The target is a DUF448 domain-containing protein from Campylobacterota.

Target sequence: MKKRVPIRMCIVCQKRELQNSLIRVQKRENKAVLYSGEGRSFYLCKACLSGKHISNIISGRMKIDKRSVEVLLKELSSNVED

Starting antibody Fv, numbered sequentially along each chain: VH: QVQLQQWGAGLLKPSETLSLTCAVYGVSISDDDWYWIRQPPGKGLEWIGEIYDDGDANYNPSLKSRVTISVDTSKNQFSLKLSSVTAADTAVYYCARADELGGSGAQVAIDIWGQGTMVTVSS VL: DIQMTQSPSSLSASVGDRVTITCRASQSISSRLNWYQQKPGKAPKLLIYAASSLQSGVPSRFSGSGSGTDFTLTISSLQPEDFATYYCQQSNSMPETFGQGTKLEIK

Every structure and binding outcome here comes from computation, and nothing has been measured.

Problem: Heavy-chain Gly105 makes no lasting contact with the target. What does Gly105Ser do?

Solution: Predicted affinity hardly moves. Serine finds no steady partner either, and the starting antibody remains the best design so far.

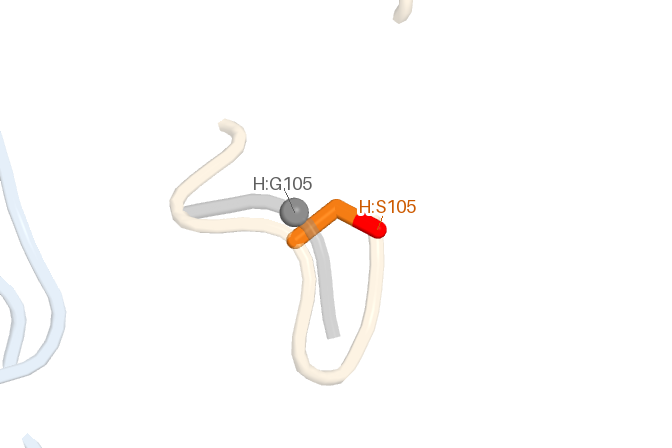
Heavy-chain Gly105Ser, with the old residue gray and the new one orange; target residues, blue in the close-ups, are too distant to appear. Each close-up shows one of several predicted models, with close polar atoms joined by dashes; the description keeps to bonds found in a majority of the models.

Problem: Heavy-chain Asp31 rests against target Met1 and hydrogen-bonds to its backbone. How does Asp31Gly fare?

Solution: Predicted affinity falls, and the complex cannot be modelled reliably. Glycine has no side chain to hold Met1 and may also loosen the loop.

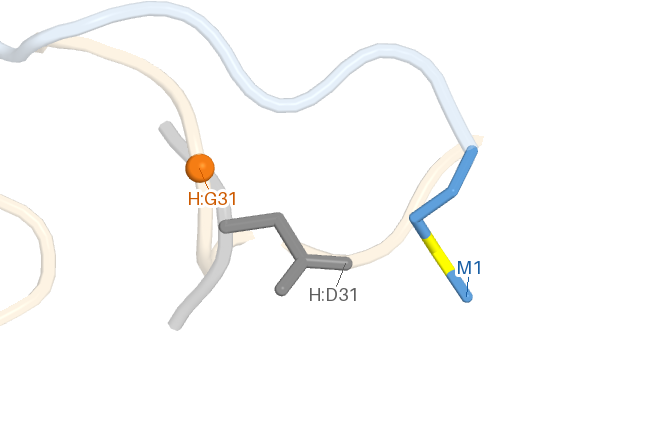
Heavy-chain Asp31Gly beside target Met1.

Problem: Heavy-chain Tyr52 lies against target Arg8. Light-chain Asn92 touches target Lys15 and shares a backbone hydrogen bond with Arg16. What happens with Tyr52Phe/Asn92Asp?

Solution: The pair is predicted to be damaging. Phe52 still meets Arg8, and Asp92 keeps the backbone bond while adding a salt bridge to Lys15. Meanwhile, Arg8 trades heavy-chain Asp33 for Asp54. These contacts do not explain the loss, and neither change can be blamed alone.

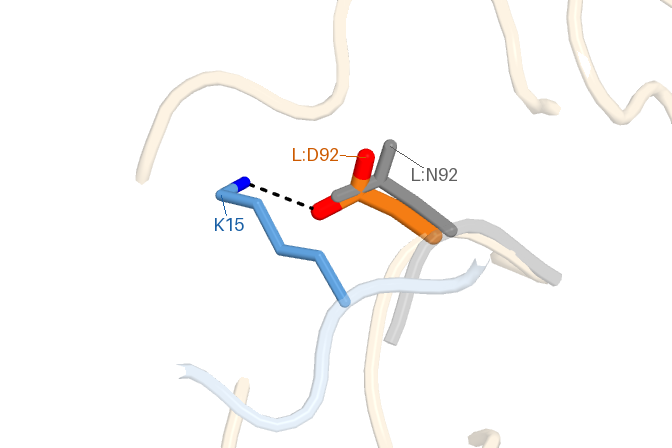
Light-chain Asn92Asp beside target Lys15.

Problem: Light-chain Met94 nestles against target Met9 and Gln14, with a backbone hydrogen bond to the latter. What follows from Met94Asp?

Solution: Predicted affinity falls sharply, leaving no trustworthy binding arrangement. A short, charged side chain probably suits this greasy contact poorly, even on a positively charged target.

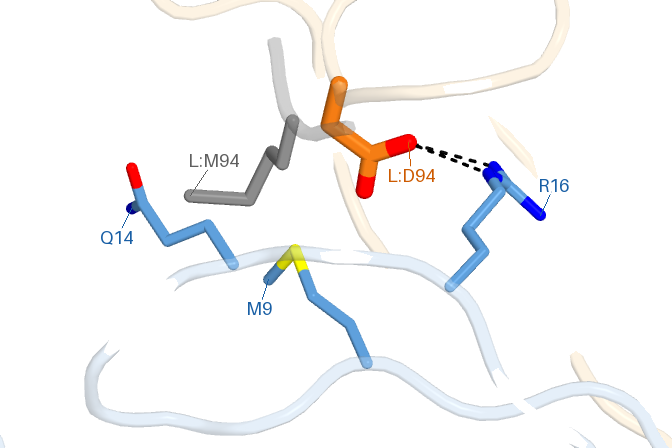
Light-chain Met94Asp with target Met9, Gln14 and Arg16.

Problem: Heavy-chain Asn58 only grazes target Met9. What is the effect of Asn58Ser?

Solution: It is predicted to be damaging, and the antibody's placement becomes uncertain. So faint an original contact offers little explanation.

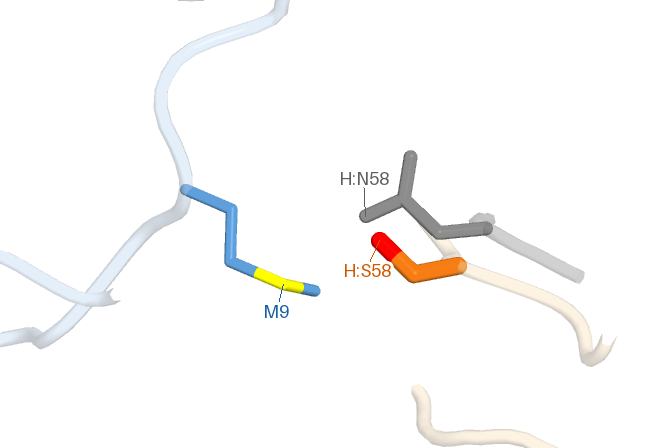
Heavy-chain Asn58Ser near target Met9.

Problem: The backbone of heavy-chain Ala57 hydrogen-bonds to target Arg40. How does Ala57Gln compare?

Solution: The change is predicted to be tolerated, without advantage, and is not kept. Gln57 merely brushes Arg40, but the heavy-chain Gly55 backbone picks up the bond, which may compensate.

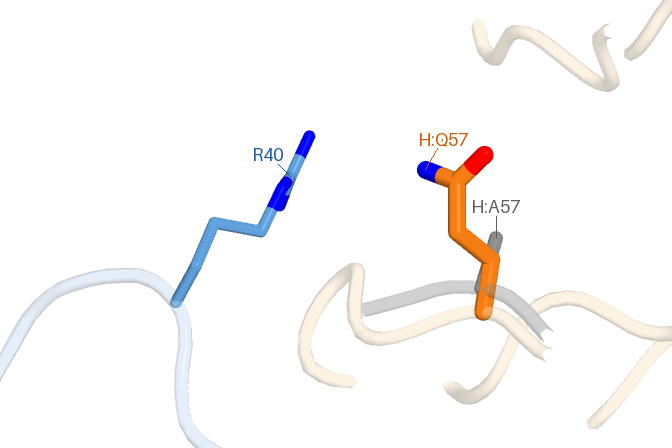
Heavy-chain Ala57Gln beside target Arg40.

Problem: Back at heavy-chain Asn58, on the fringe of target Met9, what does Asn58Gln do?

Solution: Predicted affinity falls. Gln58 holds no steady contact, and target Arg8 again swaps heavy-chain Asp33 for Asp54. With both serine and glutamine faring worse, asparagine's particular size and shape may matter.

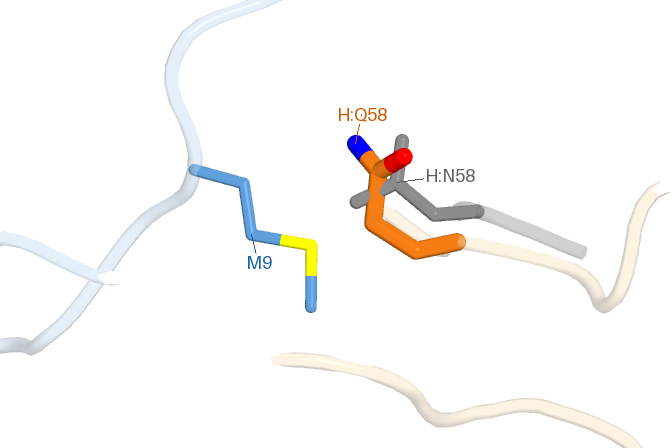
Heavy-chain Asn58Gln near target Met9.

Problem: Heavy-chain Gln107 makes glancing contact with target Ile7. What comes of Gln107Met?

Solution: Predicted affinity holds level, and Gln107 stays. Methionine is more hydrophobic but engages Ile7 just as lightly.

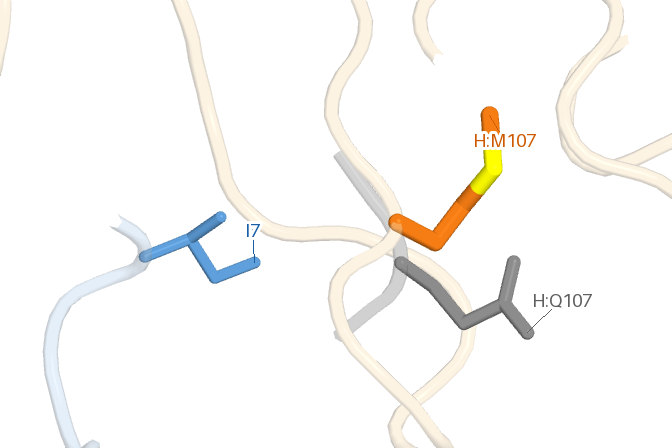
Heavy-chain Gln107Met near target Ile7.

Problem: Light-chain Asn92 touches target Lys15 and bonds to the Arg16 backbone. How does Asn92Gln fare?

Solution: This lowers predicted affinity. The backbone bond survives, but contact with Lys15 is lost. Asparagine may simply fit best, since aspartate reaches Lys15 yet also belongs to a poorer design.

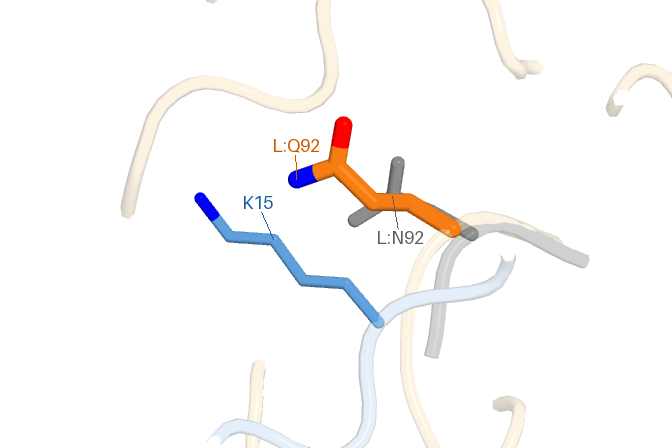
Light-chain Asn92Gln beside target Lys15.

Problem: With heavy-chain Gln107 still skimming target Ile7, what does Gln107Ile bring?

Solution: It is predicted to be tolerated, but is not adopted. Isoleucine also scarcely reaches Ile7, suggesting this position is too peripheral for hydrophobicity to pay.

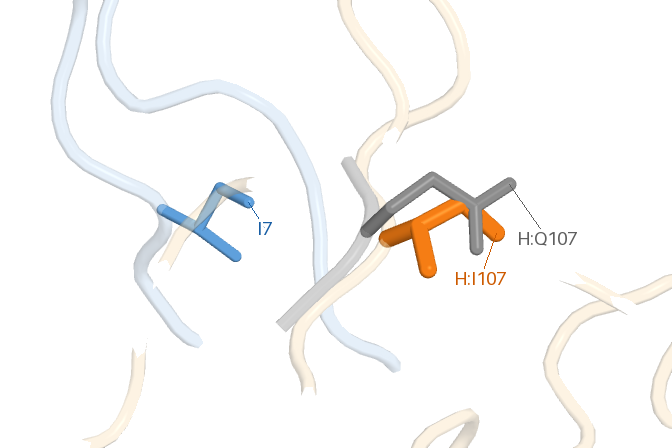
Heavy-chain Gln107Ile near target Ile7.

Problem: Heavy-chain Glu50 forms a salt bridge with target Arg16. Heavy-chain Asp56 lies against target Arg40 and hydrogen-bonds to Ser41. What happens with Glu50Leu/Asp56Tyr?

Solution: Predicted affinity falls steeply, and no dependable model of the complex emerges. Two negative charges vanish from an arginine-rich interface, though this trial alone cannot separate their effects.

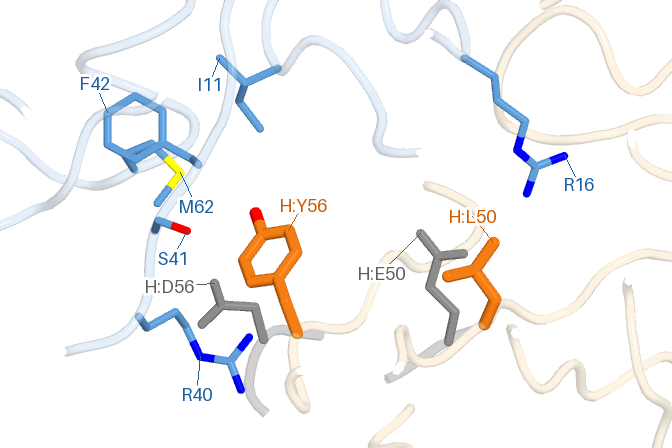
Heavy-chain Glu50Leu/Asp56Tyr with target residues including Arg16, Arg40 and Ser41.

Problem: What does heavy-chain Asp56Tyr do alone, replacing the aspartate that holds target Arg40 and Ser41?

Solution: Predicted affinity is about unchanged, so Asp56 stays. Tyr56 settles against target Ser41, Phe42 and Met62, while heavy-chain Asp54 takes over contact with Arg40 and the Ser41 backbone. This points to Glu50Leu as the main problem in the previous trial, probably because leucine cannot balance Arg16's charge.

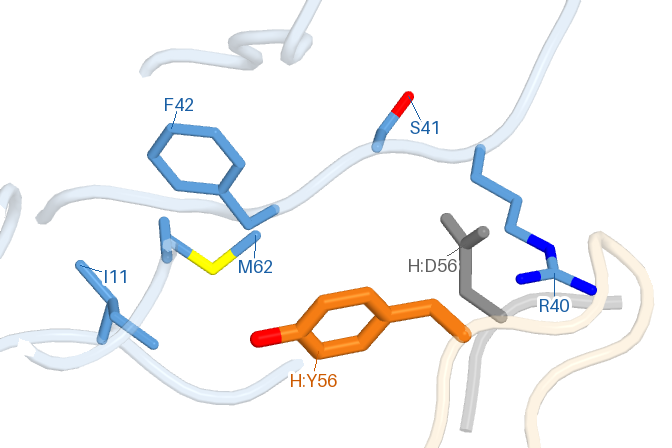
Heavy-chain Asp56Tyr with target Ile11, Arg40, Ser41, Phe42 and Met62.

Problem: Heavy-chain Asp54 forms a salt bridge with target Arg24. What is the result of Asp54Gly?

Solution: Predicted affinity rises, making this the best design so far. Gly54 has no steady target contact, but neighboring Asp53 now pairs with Arg24 as well as Arg8. Glycine may ease the loop's turn or reduce repulsion among its crowded aspartates.

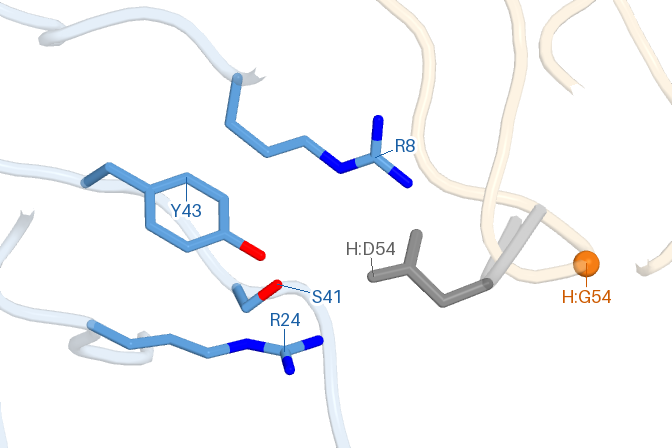
Heavy-chain Asp54Gly with target Arg8, Arg24, Ser41 and Tyr43.

Problem: Heavy-chain Val108 sits against target Ile7, and light-chain Met94 against target Met9 and Gln14. What does adding Val108Leu/Met94Phe to the Gly54 design do?

Solution: The pair is predicted to be strongly advantageous, and both changes carry forward. Leu108 and Phe94 keep the same partners, including the backbone bond to Gln14. Bulkier hydrophobic side chains probably fill these sites better, although their separate contributions are unknown.

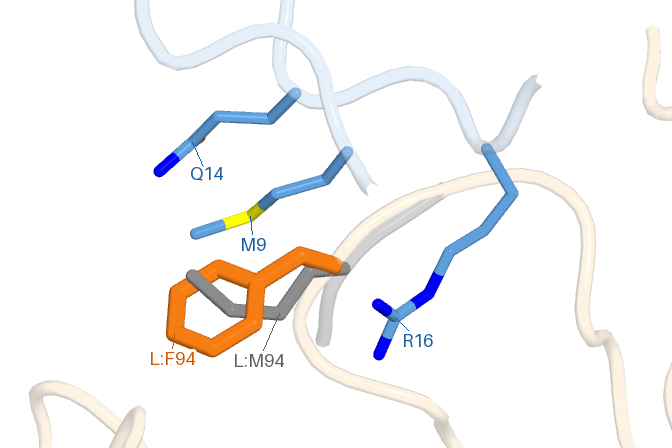
Light-chain Met94Phe with target Met9, Gln14 and Arg16.

Problem: Light-chain Ser93 lightly brushes target Gln14, Lys15 and Arg16. How does Ser93Phe affect the best design so far?

Solution: Predicted affinity rises, and the change is kept. Phe93 lies against Lys15, plausibly covering the lysine's hydrocarbon stem. Light-chain Phe94 now also reaches target Arg16, and heavy-chain Asp33 gains a salt bridge to target Lys2, while heavy-chain Ala106 lets go of target Ile7 and Glu17.

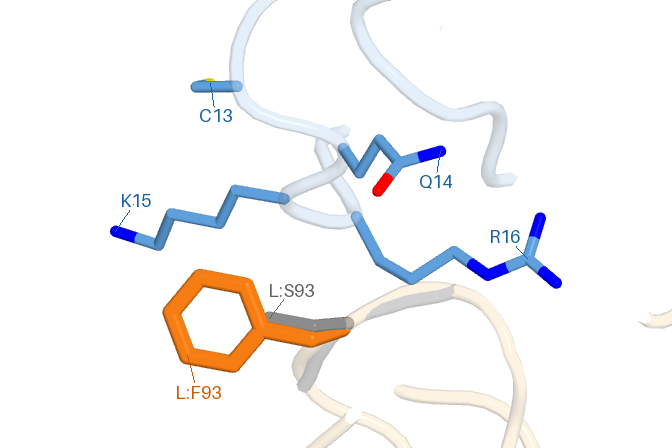
Light-chain Ser93Phe with target Cys13, Gln14, Lys15 and Arg16.

The best design overall combines heavy-chain Asp54Gly/Val108Leu with light-chain Ser93Phe/Met94Phe. Its interface is modelled with confidence, and its predicted affinity is far above that of the starting antibody.

Final sequence: VH: QVQLQQWGAGLLKPSETLSLTCAVYGVSISDDDWYWIRQPPGKGLEWIGEIYDGGDANYNPSLKSRVTISVDTSKNQFSLKLSSVTAADTAVYYCARADELGGSGAQLAIDIWGQGTMVTVSS VL: DIQMTQSPSSLSASVGDRVTITCRASQSISSRLNWYQQKPGKAPKLLIYAASSLQSGVPSRFSGSGSGTDFTLTISSLQPEDFATYYCQQSNFFPETFGQGTKLEIK

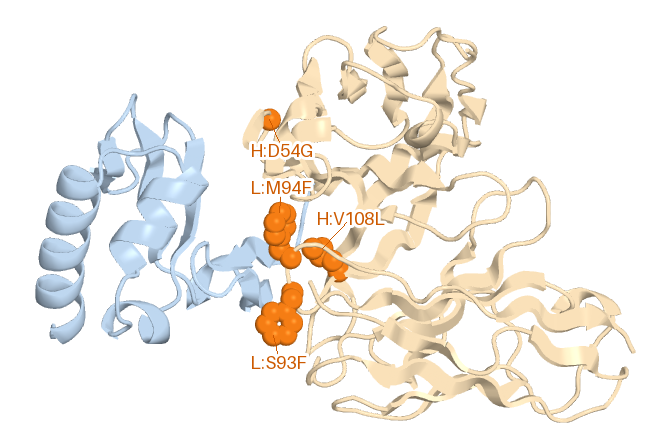
The final complex, with the target pale blue, the antibody pale orange and changed side chains as orange spheres.

The predictions favor well-placed acidic side chains facing this target's basic residues. Heavy-chain Glu50 and light-chain Glu96 pair with target Arg16, while heavy-chain Asp33, Asp53 and Glu100 share target Lys2, Arg8 and Arg24. Alongside these, they favor sizeable hydrophobic groups: heavy-chain Leu108 on target Ile7, light-chain Phe93 on target Lys15, and light-chain Phe94 on target Met9, Gln14 and Arg16. Light-chain positions 92 and 94 also supply backbone hydrogen bonds.

The predictions argue against removing the charge at heavy-chain 50, placing aspartate at light-chain 94, or putting glycine at heavy-chain 31. Asparagine fares best among the residues tried at heavy-chain 58 and light-chain 92, whereas heavy-chain 56, 57, 105 and 107 accept the substitutions tried without gain. More negative charge is not automatically favored: at heavy-chain 54, where a neighbor can take over the salt bridge, glycine is predicted to serve better than aspartate.